The target was ferredoxin from an unclassified Bacteroides, possibly a single domain of the protein.

Target sequence: MANVKDIEGIGPVLGDKLEKAGIVTVESLLENGATRSGRANIARETGISESQILDFVNMADLMRVKGVGAEFAELLQAAGVDTIKELRTRNAENLQQKLEEVHAEKGLTRRVPSLDMVRDFIAQAGSTDPSITY

Starting minibinder sequence: SPSNLSPRERAFYRRRYDRKLRRAYRTGSPDEEELAALVELYREEWRALGLSDADYEELVRAAQ

Computed backbone of the complex, before any changes:
Amino acid sequence: MANVKDIEGIGPVLGDKLEKAGIVTVESLLENGATRSGRANIARETGISESQILDFVNMADLMRVKGVGAEFAELLQAAGVDTIKELRTRNAENLQQKLEEVHAEKGLTRRVPSLDMVRDFIAQAGSTDPSITY
Amino acid sequence: SPSNLSPRERAFYRRRYDRKLRRAYRTGSPDEEELAALVELYREEWRALGLSDADYEELVRAAQ
């Protein structure tokens, strides 16, 4: 069960604000922030902007994919994949190659997902109902 | 559905989708099929926000 503070950009200050609003886990962030009205409520309770909350919710969405933690989710976003809906549009070979390029350029993660892992991530994305509405 | 977005929110989403479209068209990572799927995905999201098709087409043209 991943903590919201694992998400890039959520440090002690923002994490404490979310916790006081009852949002401690990545799963709960997605559940509470999936709808526009939910994000507006979080913003009202925490003082965090709705736009920033949407960015965090997108990260939580990616982390629904088994094998994608905060590290790989960050790498995926750097490679241009923000959500599960975007992930399922990608060709595995093209995406894996881009992940290698981003890793070589930015060094965001300790390792890069293998092609087999990327194929699995995309397959999972294809069978997962979208959560986020606008 | 009609958009209830404030001017600040509209500007935010315009910048967000401008960035997404430019990234998609200019990085060379998506192939032609992936690109078409992404552009349509972003169009659906843009419409769900209640923003105009004309403005979206401006963003697509600008990204190319």

Every structure here was computed, and each statement about binding rests on an assessment of those predicted interfaces, not on measurement.

The L41E variant was expected to be a weaker binder than the starting design. Leu41, in the binder's second helix, had packed against the target's Lys85 and Glu86, and with glutamate there the complex could not be modelled with confidence. The substitution probably gave up nonpolar contact while bringing a negative charge near Glu86.

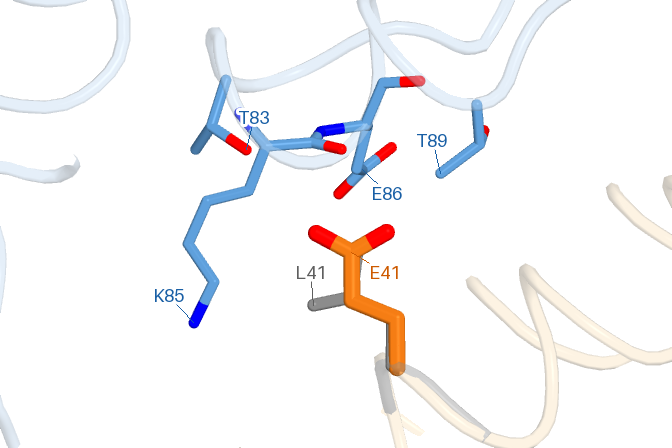
L41E, overlaid on the earlier design's pose, with the old side chain in gray, the new one in orange and target residues Lys85, Glu86 and Thr89 in blue. Throughout, dashed lines are the polar contacts of just the one model drawn; the discussion ignores those that don't recur across predictions.

E9N also gave a weaker predicted binder. In the binder's first helix, Glu9 had formed a salt bridge with the target's Arg36 while lying close to the like-charged Glu50. No reliable pose emerged for the variant. A neutral asparagine would remove both the attraction and the repulsion, so the attraction may have mattered more.

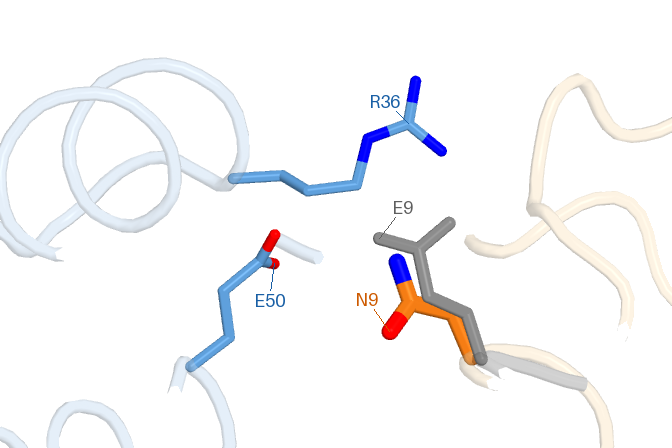
E9N beside target residues Arg36 and Glu50.

With E45K, binding was expected to weaken. The binder's Glu45, in the second helix, had paired with the target's Lys85 and packed against Tyr134. The variant's placement was uncertain, but reversing the charge presumably turned the attraction to Lys85 into repulsion.

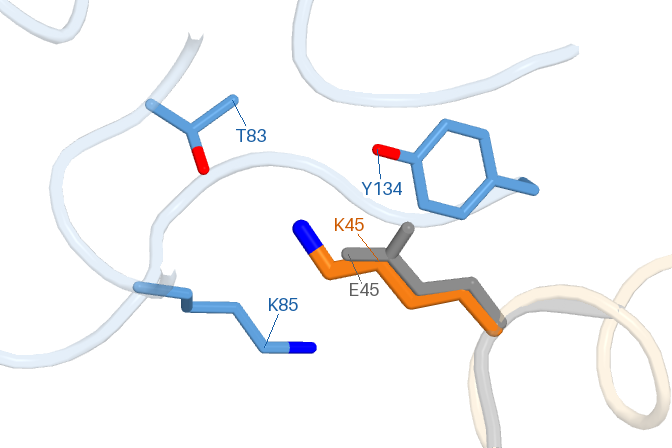
E45K, overlaid on the earlier design's pose, with target residues Thr83, Lys85 and Tyr134.

E45F was likewise expected to be a weaker binder than the running best, still the starting design. Phenylalanine could in principle pack against the target's Tyr134, but it could not form the salt bridge to Lys85. The lack of a dependable model suggested that an aromatic ring was no replacement for that charge.

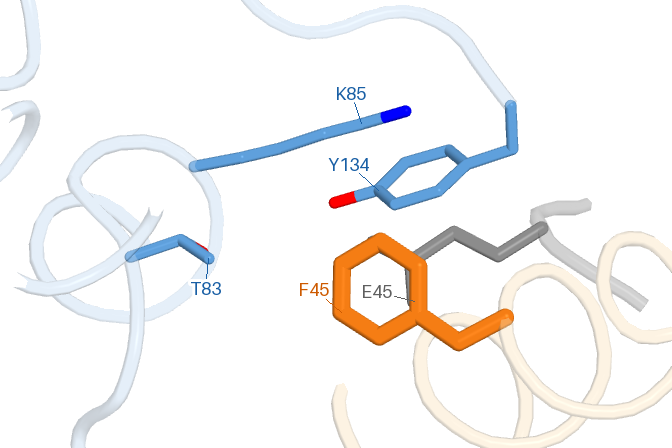
E45F near target residues Thr83, Lys85 and Tyr134.

Predicted binding fell with L38V. The binder's Leu38 had rested against the target's Glu86 from the second helix, and the variant had no well-defined bound arrangement. Valine is also nonpolar, but it is shorter and less favorable in helices, either of which could have loosened the packing.

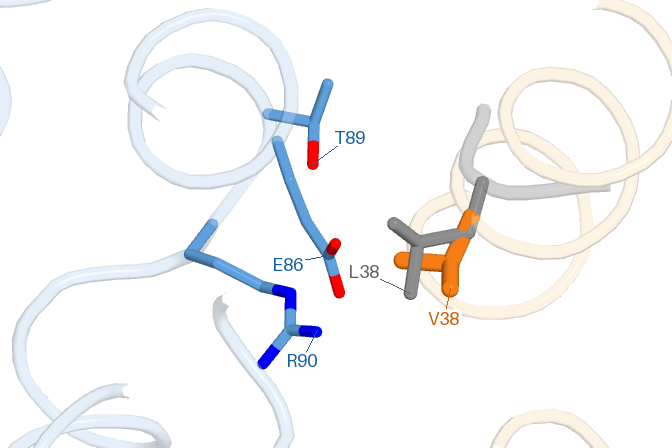
L38V with target residues Glu86, Thr89 and Arg90.

L41A was expected to bind more weakly than the running best, and its position on the target was unresolved. Alanine suits a helix and adds no charge, so the likely cost was the loss of leucine's packing against the target's Lys85 and Glu86.

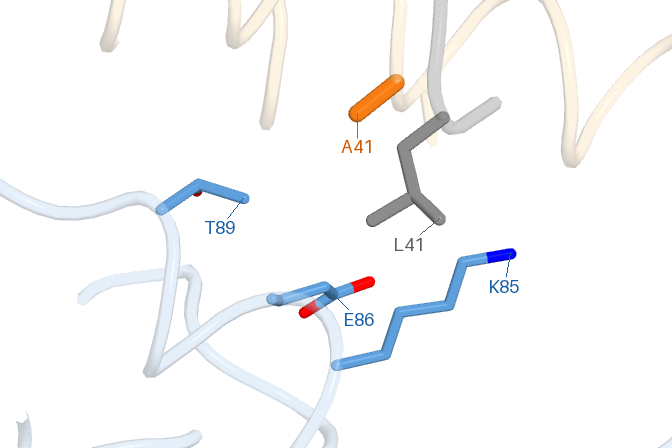
L41A facing target residues Lys85, Glu86 and Thr89.

A weaker binder was also predicted for E9K. Lysine might have complemented the target's Glu50, but it would have faced Arg36 with a like charge in place of the original salt bridge. As with asparagine, the model was unreliable, and both results were consistent with a preference for an acidic residue here in the starting design.

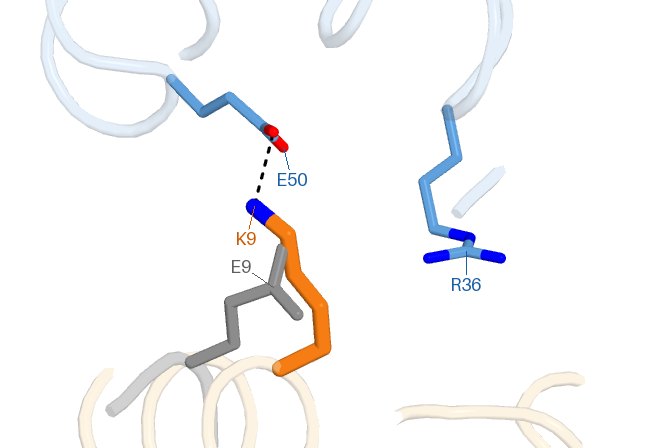
E9K alongside target residues Arg36 and Glu50.

The L41F substitution lowered the expected binding strength and left the pose in doubt. Phenylalanine kept the position nonpolar, so hydrophobicity alone appeared insufficient. Its broad, rigid ring may have fitted the target's Lys85 and Glu86 less well than leucine had.

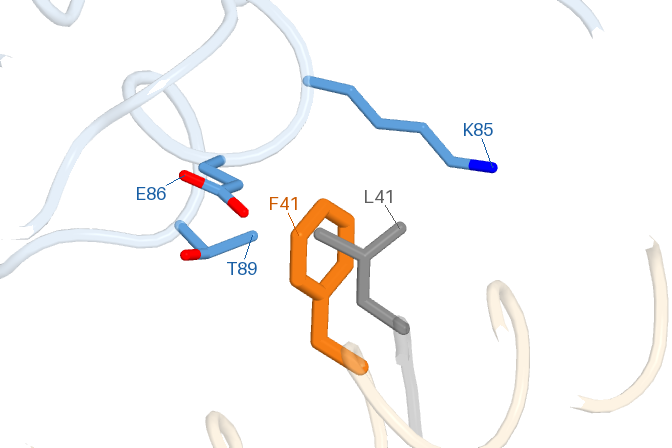
L41F next to target residues Lys85, Glu86 and Thr89.

L41H, too, was expected to be a weaker binder. Histidine offered hydrogen-bonding groups near the target's Lys85 and Glu86, yet no convincing complex resulted. A flat, polar ring was presumably a poor stand-in for leucine's aliphatic surface.

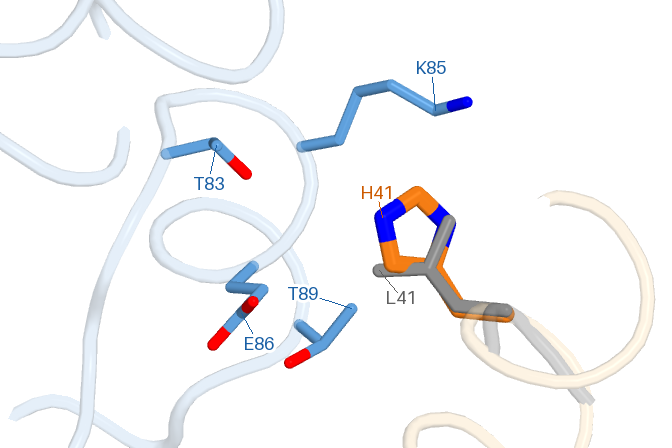
L41H, overlaid on the earlier design's pose, with target residues Lys85, Glu86 and Thr89.

For E34I, the prediction was weaker binding. Glu34, early in the binder's second helix, had packed on the target's Arg90 and Asn91, formed a salt bridge with Arg90, and hydrogen-bonded to Asn94 and the backbone of Asn91. Isoleucine's side chain could supply none of these polar interactions, which probably explained why the variant could not be placed reliably.

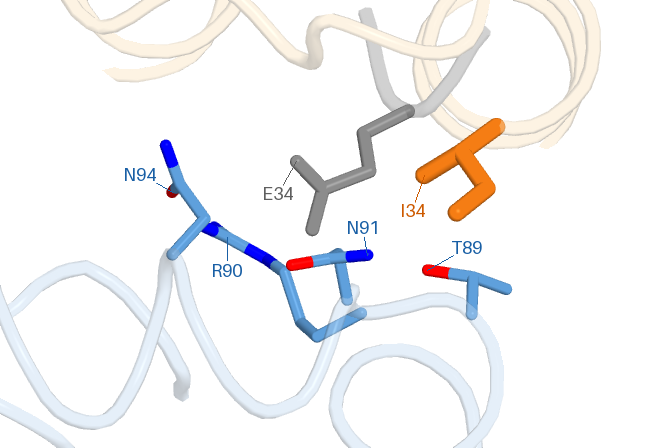
E34I among target residues Thr89, Arg90, Asn91 and Asn94.

L41R yielded a weaker expected binder, again without a trustworthy pose. Arginine could have been attracted to the target's Glu86, but also repelled by Lys85. Taken together, the substitutions of Leu41 suggested that this site favored a nonpolar side chain of leucine's size and shape, despite its charged neighbors.

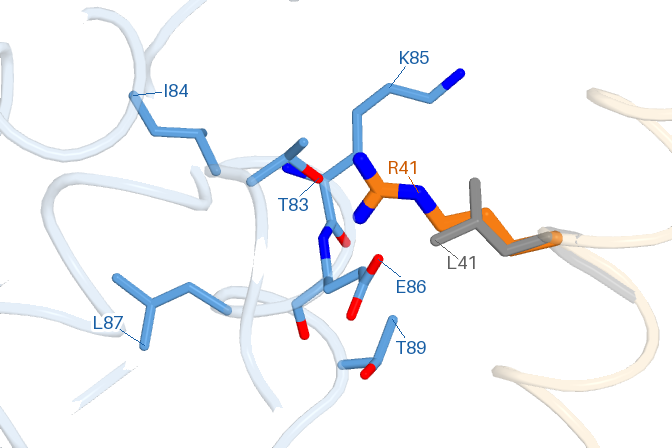
L41R, overlaid on the earlier design's pose, with the main target residues Lys85, Glu86 and Thr89.

The E45S variant was expected to be weaker than the running best, and its binding mode was unclear. Serine is polar but short and uncharged. It could not preserve the salt bridge to the target's Lys85 and probably offered less surface to Tyr134.

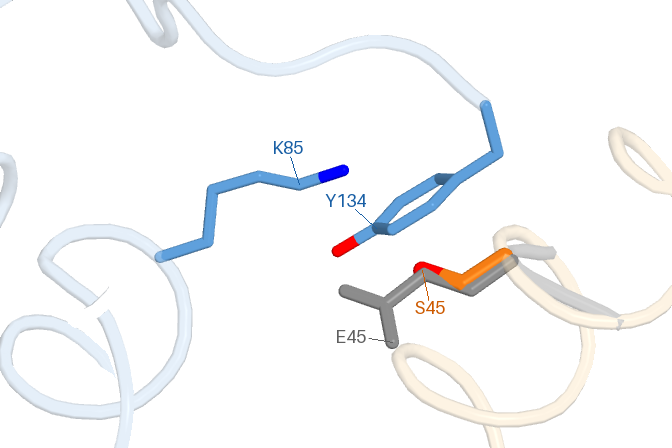
E45S with target residues Lys85 and Tyr134.

Y17E was predicted to weaken binding as well. Tyr17, in the binder's first helix, had only grazed the target's Tyr134, yet the variant gave no credible bound structure. So slight a contact did not explain the result.

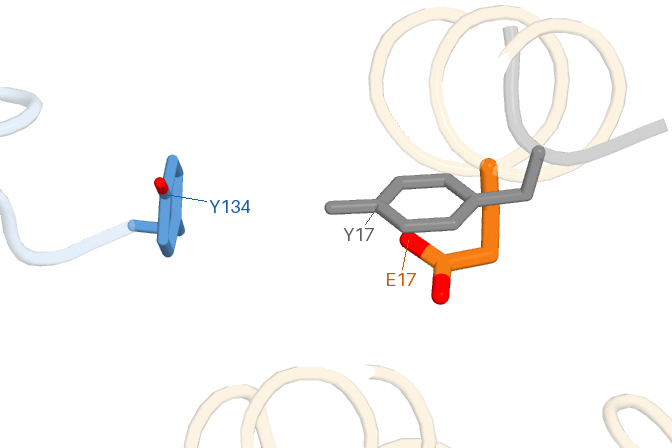
Y17E near target residue Tyr134.

R16H was expected to be a much stronger binder and became the running best. Arg16, in the binder's first helix, had formed a salt bridge with the target's Asp55, whereas His16 packed against Leu54. The binder's Tyr13 also gained packing on the target's Arg36 and a hydrogen bond to the backbone of Tyr134. The more compact side chain may have let the helix settle more favorably, outweighing the lost ion pair.

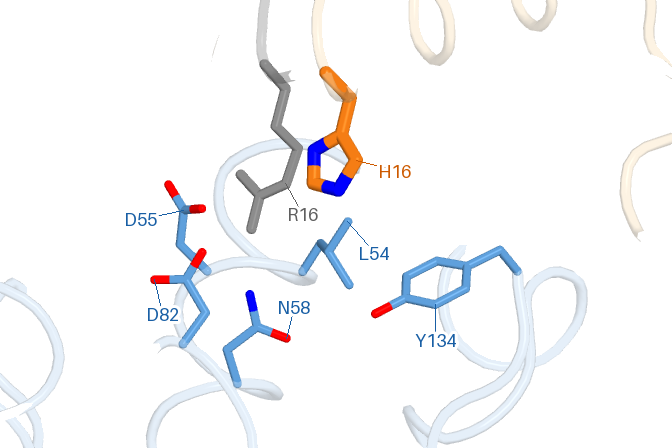
R16H with target residues Leu54, Asp55, Asn58, Asp82 and Tyr134.

Added to the R16H design, E45N gave a much weaker predicted binder and was not kept. Asn45 still packed against the target's Tyr134, but the salt bridge to Lys85 was gone, as was the hydrogen bond from the binder's Tyr13 to the Tyr134 backbone. Every replacement of Glu45 had removed the negative charge, making the pairing with Lys85 the likeliest common explanation.

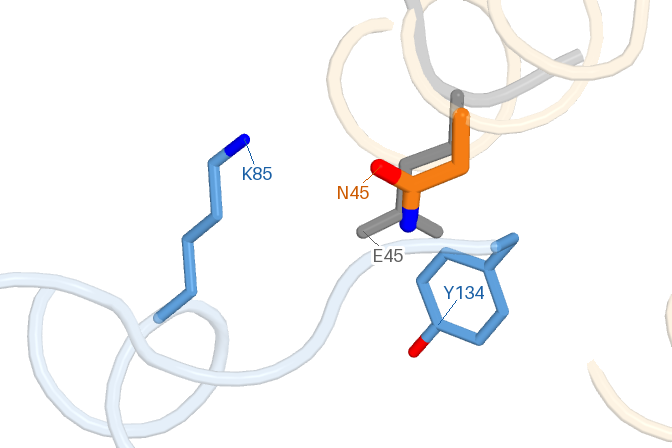
E45N beside target residues Lys85 and Tyr134.

T27S was expected to strengthen binding and joined R16H in the running best. Thr27, at the end of the binder's first helix, had hydrogen-bonded through its backbone to the target's Lys98, while Ser27 made only marginal contact with it. The binder's Ala37 regained the packing on the target's Thr89 seen in the starting design. The local contacts did not account for the gain, which may have reflected a small shift across the interface.

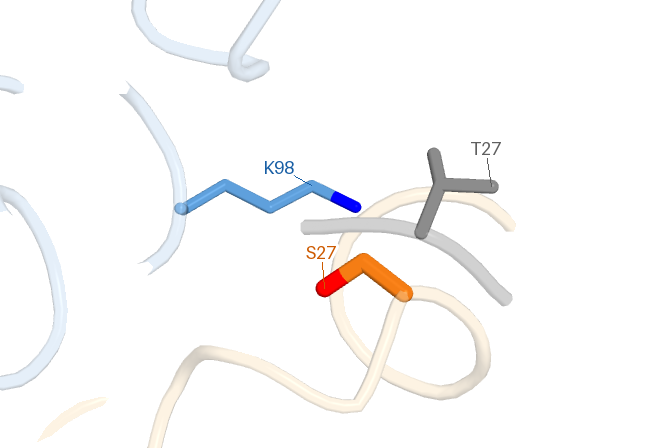
T27S close to target residue Lys98.

With P30L, the design was expected to be a stronger binder, and this substitution was also carried forward. Pro30, in the loop between the binder's helices, had hardly reached the target's Arg90. Leu30 packed against it, although the binder's Ser29 lost its hydrogen bond to the same arginine. Nonpolar contact along the arginine side chain plausibly more than covered that loss.

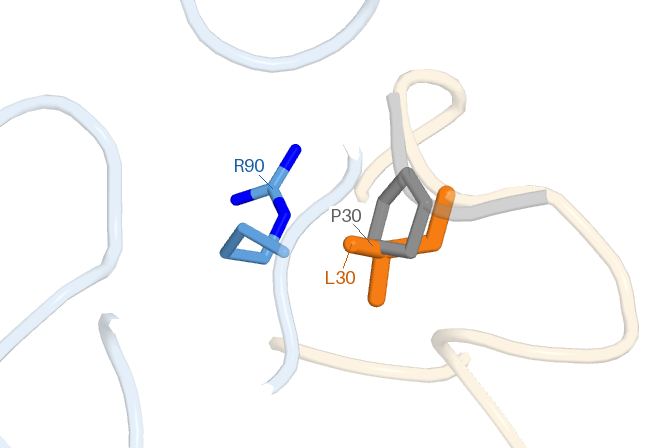
P30L with target residue Arg90.

Y42K was expected to be a weaker binder than the running best and was not retained. Tyr42, in the binder's second helix, had packed on and hydrogen-bonded to the target's Glu86. Lys42 kept the packing and formed a salt bridge, but contacts shifted in the first helix. The binder's Arg23 traded its hydrogen bond to the target's Gly80 backbone for bonds to the backbones of Gln77 and Ala78, and the binder's Lys20 bonded to Gly80 instead. The binder's Phe12 and Tyr13 lost their packing on the target's Leu54 and Tyr134, respectively. The added polar contacts apparently did not compensate for the lost aromatic packing.

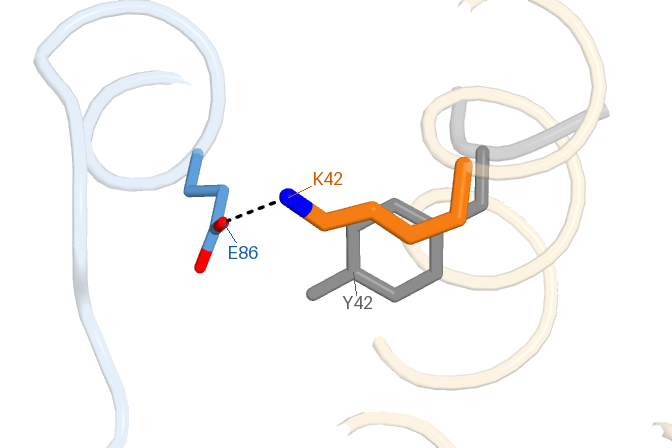
Y42K facing target residue Glu86.

The best design overall was R16H/T27S/P30L, which had a confidently modelled interface and was expected to be a much stronger binder than the starting design.

Final sequence: SPSNLSPRERAFYRRHYDRKLRRAYRSGSLDEEELAALVELYREEWRALGLSDADYEELVRAAQ

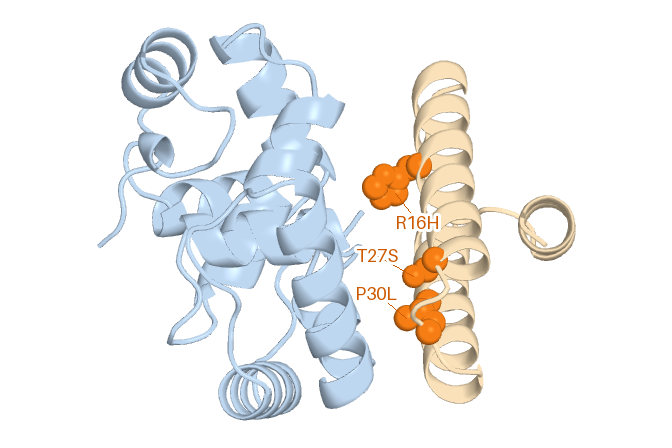
The final complex, with the target in pale blue, the binder in pale orange and the R16H/T27S/P30L side chains as orange spheres.

The predictions favored a binder whose second helix combined well-placed acidic residues with close packing. The binder's Glu34 engaged the target's Arg90, Asn91 and Asn94, and its Glu45 paired with Lys85. Between them, leucine was preferred at positions 38 and 41, against the target's Lys85, Glu86 and Thr89, and tyrosine was preferred to lysine at position 42, against Glu86. Histidine at 16, serine at 27 and leucine at 30, the last lying against the target's Arg90, were favored over the original residues.

In the final model, the binder's Lys20 and Arg23 paired with the target's Asp82 and Glu86, Phe12 packed on Ser51 and Leu54, and Tyr13 packed on Arg36 and Tyr134, although none of these binder positions was varied. Glu9 and Tyr17 were better left in place in the starting design, though Glu9 no longer bridged to Arg36 in the final one. The predictions argued against removing the charge at 34 or 45, shortening Leu38, or placing a small, aromatic or charged side chain at 41. They also cautioned against valuing a salt bridge for its own sake, since the design improved on losing one at position 16 and worsened on gaining one at position 42.